Side-chain replacements in a nanobody against a DUF2288 protein

The target was a DUF2288 domain-containing protein from Chromatiaceae.

Target sequence: MTQQDPAVVDGTPLEQDDALLRAKLNQETARAPWSSLQRFFAQGKVIRVAAGLDLIETALRIARDDTAALGAAIEAGEVGPIPDAEARDWFAREAEVWALVIAPWVLVQEAGCTSGSTPTPAHG

Starting nanobody, numbered sequentially along the chain: QLQLVESGGGLVQAGGSMRLSCAASRNVILYIMGWHRQAPGKQRELVAKIIMTRTDYADSVKGRFTISRDNTKNTVYLQMNSLKVEDTAVYYCAAESPYRLTPYWGQGTQVTVSS

Co-folded model of the target and the binder:
Amino acid sequence: MTQQDPAVVDGTPLEQDDALLRAKLNQETARAPWSSLQRFFAQGKVIRVAAGLDLIETALRIARDDTAALGAAIEAGEVGPIPDAEARDWFAREAEVWALVIAPWVLVQEAGCTSGSTPTPAHG
Amino acid sequence: QLQLVESGGGLVQAGGSMRLSCAASRNVILYIMGWHRQAPGKQRELVAKIIMTRTDYADSVKGRFTISRDNTKNTVYLQMNSLKVEDTAVYYCAAESPYRLTPYWGQGTQVTVSS
Repeated sequence: MTQQDPAVVDGTPLEQDDALLRAKLNQETARAPWSSLQRFFAQGKVIRVAAGLDLIETALRIARDDTAALGAAIEAGEVGPIPDAEARDWFAREAEVWALVIAPWVLVQEAGCTSGSTPTPAHG
Repeated sequence: QLQLVESGGGLVQAGGSMRLSCAASRNVILYIMGWHRQAPGKQRELVAKIIMTRTDYADSVKGRFTISRDNTKNTVYLQMNSLKVEDTAVYYCAAESPYRLTPYWGQGTQVTVSS
């Protein structure tokens, strides 16, 4: 047995093949109203991912405990807590987000408006 | 590997204040950061933790201790006010990831409160 901790999600060993994990994370990503996530926000469990970043890749790095790969994005404030003003704005606008659970975190990314051409998975 | 180094401990009189620092080797915003303490002959106990912007405290320190974070310095602090003799302990910084079975721990810093 190696000395390294195995990767787990909520006590369950994580899929080790990155391509399979990406597919699973993509399938589990859902469009949801920001208002439905307020309990997680109040608990400090929401990670905001900026619109210009790949939500699935960000989630994969977090699940692998590979925060070094996210270093620049974290320093720029592109991955991390939602600024209070942004959370209030999302709530007031009844914004929708792409949401992805990687326990205990809920990763959120503002869903594009109808003018978006983003390759974000439509069936999510 | 994430490395954590505590500093700021020492001797303080009861009623006094002290601030502990935990310097991390990289950004820790995505970890559950916490301070634990172990008094002689007792088990290690959680004192305070911070998850993103939310804080939580042991009942014995509520209103007296404050955990905070400075992300520009990769540092977590424990401000300890109104110190009591029973706060005497070695204080440890911990970083927990839900995706690891064991936390990262610092080496500890001694806090001694004299009457």

Every structure and effect on binding described here was computed, so each is a plausible estimate and not a measurement.

1. The first candidate carried M52→L in CDR2 and was predicted to bind more weakly than the starting nanobody, which remained the working design. M52 had rested against target G44, I47, G80, P81 and W105, whereas leucine yielded no reliable model of the complex. Both side chains are hydrophobic, so methionine's reach and flexibility probably mattered.

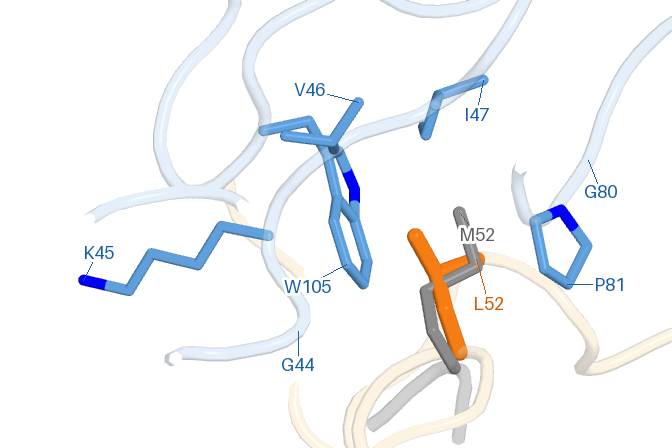
M52→L, with the old side chain in gray, the new one in orange, and target residues including G44, I47, P81 and W105 in blue. Throughout, dashed lines are the polar contacts of just the one model drawn; the text follows the consensus of the predictions, so the two can differ.

2. What N27→L in CDR1 did to predicted binding, relative to the working design, was reduce it. N27 had leaned on target I74, a seemingly natural partner for leucine, yet the candidate could not be placed with confidence. The contacts did not explain the loss.

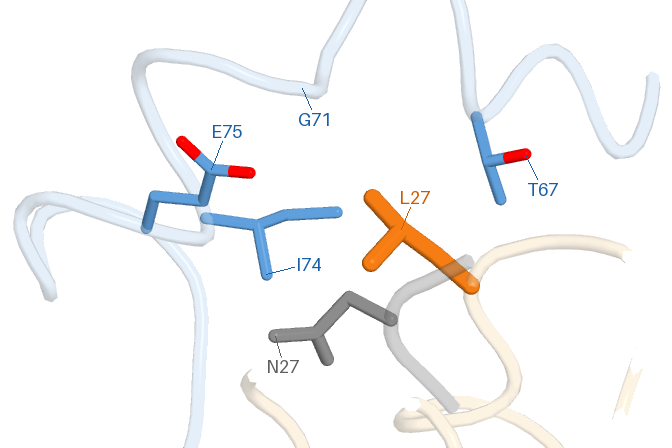
N27→L beside target T67, G71, I74 and E75.

3. Taken alone, T102→N in CDR3 gave a candidate expected to bind about as tightly as the working design. Threonine had only grazed target D5; asparagine hydrogen-bonded to it, and binder Y99 gained packing against target A103. The new bond may merely have replaced bonds to water, and the replacement was not kept.

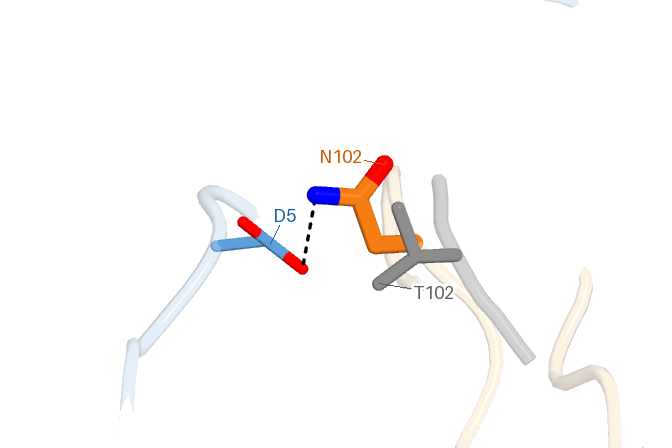
T102→N beside target D5.

4. Computed affinity decreased following the CDR3 replacements P98→W, T102→H and Y104→R. P98 had sat against target P104, while T102 and Y104 had brushed target D5 and D65, respectively. No dependable pose emerged. Exchanging a rigid proline for bulky tryptophan could have disturbed the loop, but the effects could not be separated.

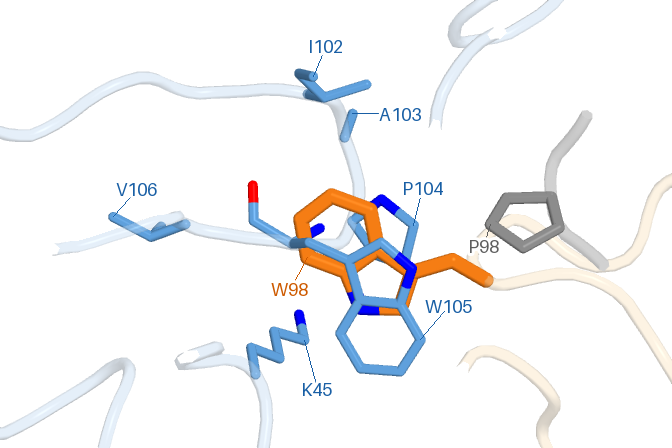
P98→W laid onto the earlier design's pose, near target I102, A103, P104 and W105.

5. Y31→F in CDR1 was predicted to leave the nanobody less able to bind. Y31 had formed a hydrogen bond with target D65, and the candidate's position on the target was uncertain. Phenylalanine keeps the ring and lacks only the hydroxyl, which suggested that the acidic D65 was better served by a hydrogen-bond donor.

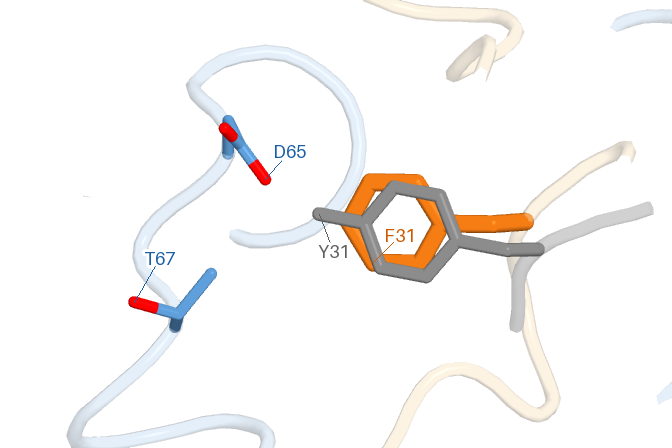
Y31→F beside target D65 and T67.

6. With I29→P in CDR1, the nanobody was expected to bind less avidly than the working design. I29 had made a nonpolar contact with target P81, and no trustworthy complex was obtained without it. Proline has less reach and restricts the backbone, so it may have both shortened this contact and bent the loop.

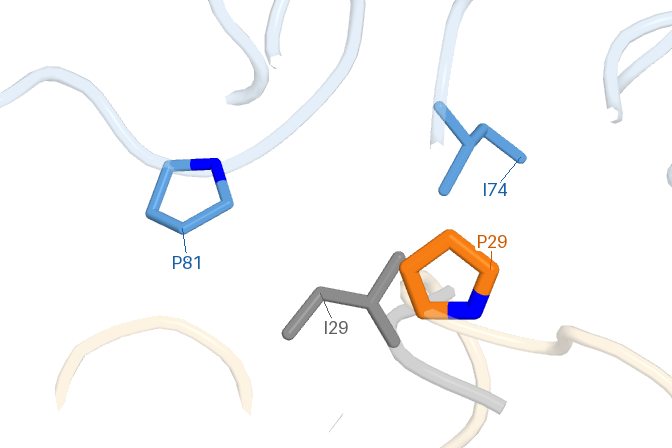
I29→P laid onto the earlier design's pose, near target I74 and P81.

7. On this prediction, R26→L in CDR1 made binding weaker. R26 had scarcely reached target T67, and the leucine candidate had no well-defined pose. So slight a contact explained little, although the edge of the interface may have suited a long, polar side chain.

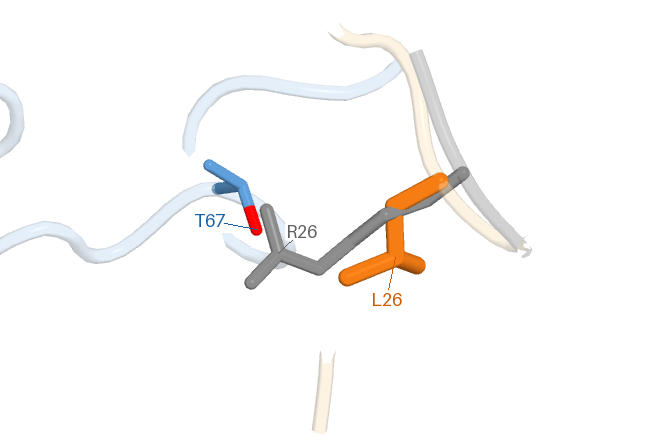
R26→L beside target T67.

8. The combined effect of Y31→F, I51→D and R100→F, one in each CDR, was to reduce modelled binding. Y31 had hydrogen-bonded to target D65, I51 had lain against target W105, and R100 had formed a salt bridge with target D5. The new contacts could not be established. Y31→F had already been unfavorable alone, so the cost of the other two remained unknown.

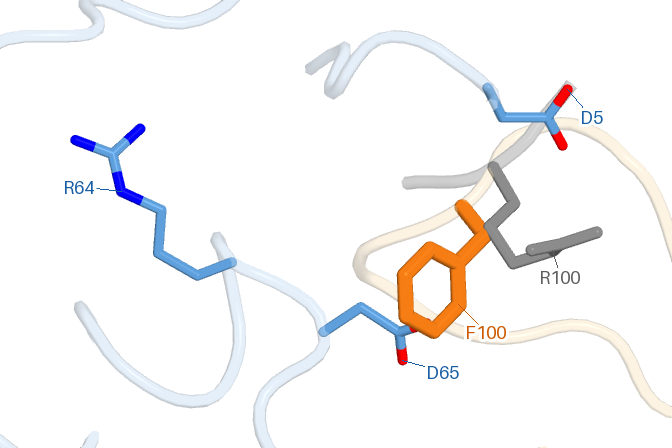
R100→F laid onto the earlier design's pose, near target D5, R64 and D65.

9. Taken together, I32→V in CDR1 and S97→T and T102→S in CDR3 were predicted to tighten binding, and all three entered the working design. I32 had lacked a consistent contact, but V32 packed against target W105, to which binder L30 also gained a backbone hydrogen bond. Binder positions 97 and 102 still only skimmed target D65 and D5. CDR1 may have seated more closely, though no single replacement could be credited.

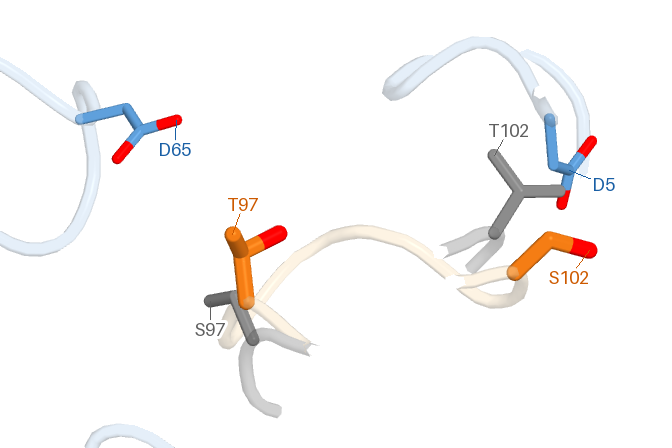
T102→S and S97→T near target D5 and D65, with the old binder laid onto the new pose.

10. With the new working design as reference, predicted affinity fell sharply after L30→K in CDR1. Besides its backbone bond to target W105, L30 had nestled among target I47, I62, I74 and V79. The lysine candidate found no convincing placement, probably because burying a charge among such hydrophobic side chains is costly.

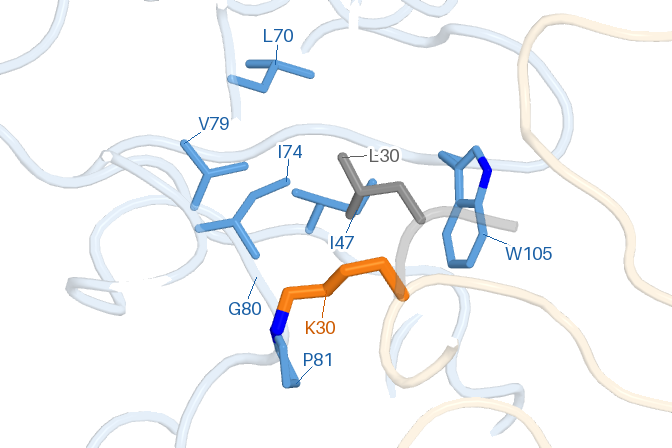
L30→K among target I47, L70, I74, V79 and W105.

11. I51→S in CDR2 was predicted to leave the nanobody far better able to bind, and it was carried forward. Isoleucine had pressed against target G44 and W105, whereas serine hydrogen-bonded to the G44 backbone. Binder Y99 also gained a backbone-to-backbone hydrogen bond with target A103. Glycine leaves its backbone accessible, and a small hydroxyl-bearing residue plausibly matched that surface better than a bulky nonpolar one.

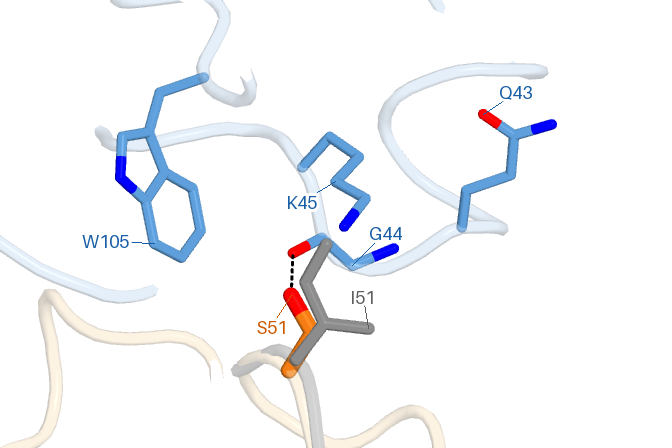
I51→S beside target Q43, G44, K45 and W105.

12. The nanobody with Y31→L, M52→T and P98→W, spread over the three CDRs, was expected to bind far less avidly than the working design. Y31 had hydrogen-bonded to target D65 and T67, M52 had covered target G44, I47, P81 and W105, and P98 had met target I62 and D65. With polar and nonpolar contacts altered at once and no reliable pose, the loss could not be apportioned.

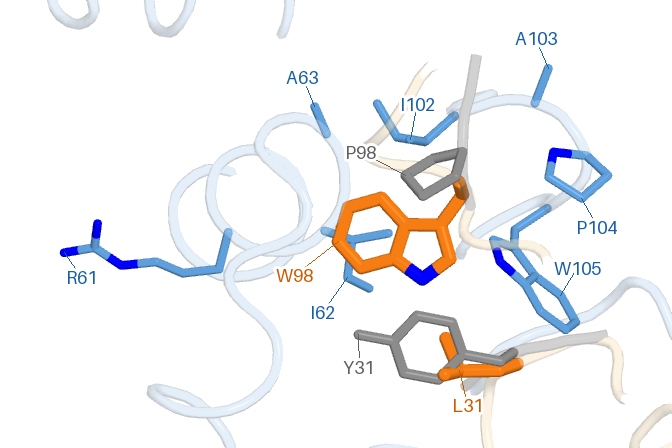
P98→W and Y31→L laid onto the earlier design's pose, near target I62, A63, I102 and W105.

13. On this prediction, L30→Y in CDR1 with P98→A and S102→G in CDR3 made binding much weaker. Y30 kept the contacts with target I62, T67 and W105 but exchanged I47, I74 and V79 for L70. A98 made only glancing contacts where proline had packed against target I62 and D65, and G102 lost a faint touch on target Q3. The pose shifted: binder R26 gained a salt bridge to target D65, but binder Y31 lost its bond to target T67, and binder S51 and M52 lost their hold on target G44. Tyrosine may have been too large for the leucine's site, though it was not tested alone.

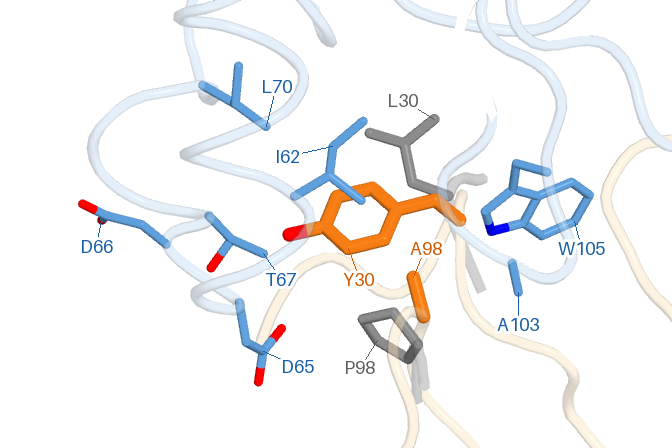
L30→Y and P98→A near target I62, D65, T67, L70 and W105.

14. What S102→N in CDR3 did to predicted binding was improve it, and the replacement joined the working design. Serine had hardly touched target Q3, whereas N102 made a backbone hydrogen bond to target Q4, and binder Y31 gained packing against target T67. Asparagine had brought no gain in candidate 3, so its value apparently depended on the residue it replaced or on the intervening changes.

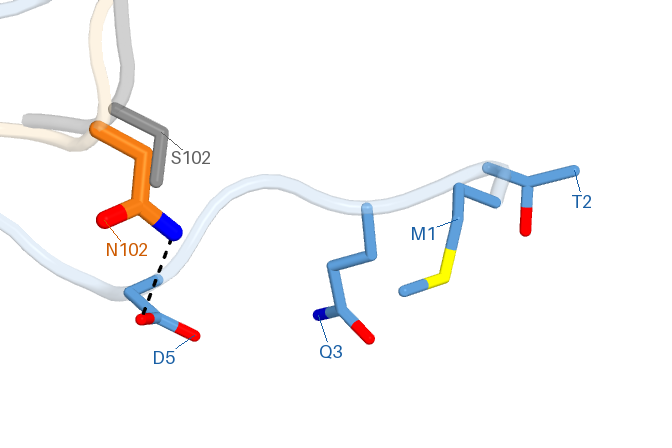
S102→N beside target M1, T2, Q3 and D5.

15. Taken as a set, L30→S in CDR1 with Y99→A and Y104→M in CDR3 was predicted to bind far less tightly than the working design. L30 had filled the hydrophobic site around target I47, Y99 had spread over target V9, L14, A63, I102 and A103, and Y104 had hydrogen-bonded to target D65. No credible complex resulted. The lost nonpolar bulk was a likely cause, but the individual shares were unknown.

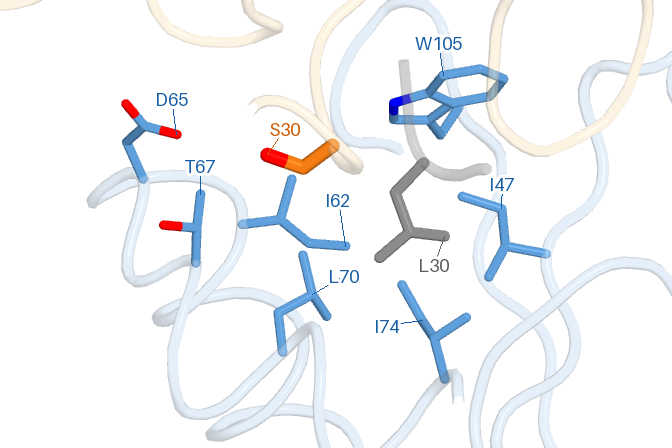
L30→S among target I47, I62, T67, I74 and W105.

16. Computed affinity dropped steeply from that of the working design following R26→S in CDR1. By now R26 hydrogen-bonded to target T67 and lay against target A68. The serine candidate could not be positioned reliably. Since leucine had also fared poorly, this position seemed to need both length and polarity to engage the target's helix.

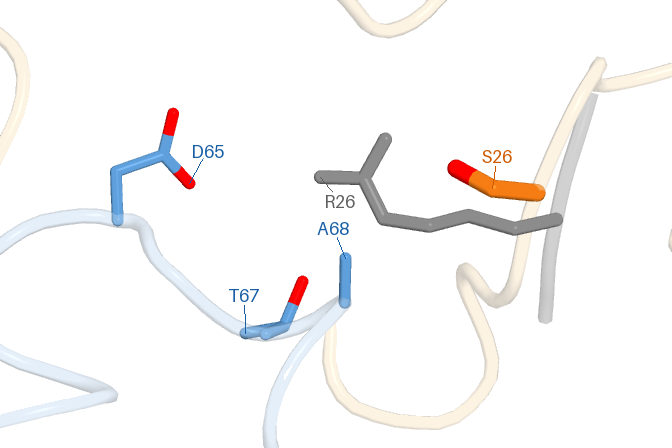
R26→S laid onto the earlier design's pose, near target D65, T67 and A68.

17. Y31→T in CDR1 was predicted to leave the nanobody much less able to bind. Tyrosine had hydrogen-bonded to target D65 and T67 and packed against the latter, while threonine merely brushed target W105. Binder R26, L30 and L101 also lost some packing, and gains such as a salt bridge from R26 to target D65 did not compensate. Together with Y31→F, this suggested that the hydroxyl needed the ring to carry it within reach.

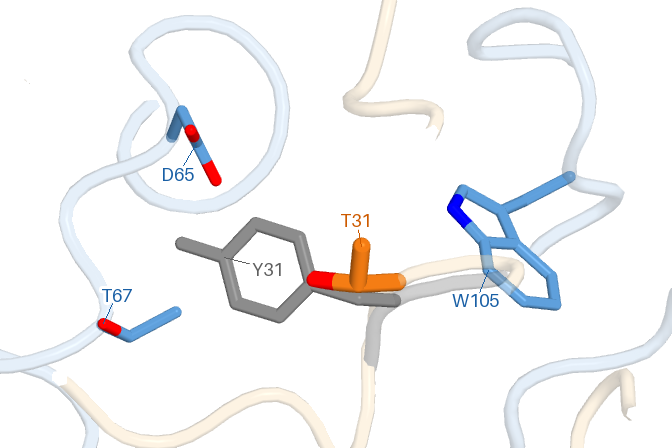
Y31→T near target D65, T67 and W105.

The best design overall was candidate 14, which carried I32→V, I51→S, S97→T and T102→N (by way of serine) and was predicted to bind far better than the start.

Final sequence: QLQLVESGGGLVQAGGSMRLSCAASRNVILYVMGWHRQAPGKQRELVAKISMTRTDYADSVKGRFTISRDNTKNTVYLQMNSLKVEDTAVYYCAAETPYRLNPYWGQGTQVTVSS

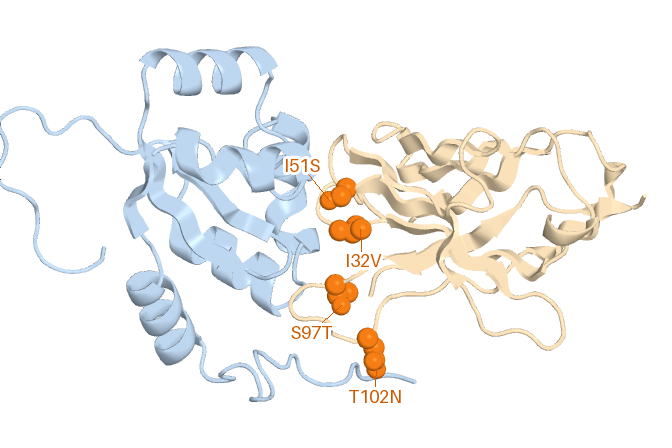
The whole final complex, with the target in pale blue, the binder in pale orange and the side chains that differ from the start as orange spheres.

Against this target, the predictions favored closely fitted nonpolar contacts: binder L30 among target I47, I62, I74 and V79, a flexible M52 across target G44, P81 and W105, and I29 on target P81. Binder V32, T97, P98, Y99 and Y104 also lined the interface, although these positions were changed only in combinations.

Around that core, they favored polar side chains of suitable length: Y31 reaching target D65 and T67, R26 reaching target T67, a small S51 at the target's G44 backbone and, in the later design, N102 near the target's N terminus. They disfavored a charge at binder position 30, proline at 29, leucine at 26, 27 or 52, isoleucine's bulk at 51, a short side chain at 26, and the loss of either the ring or the hydroxyl at 31.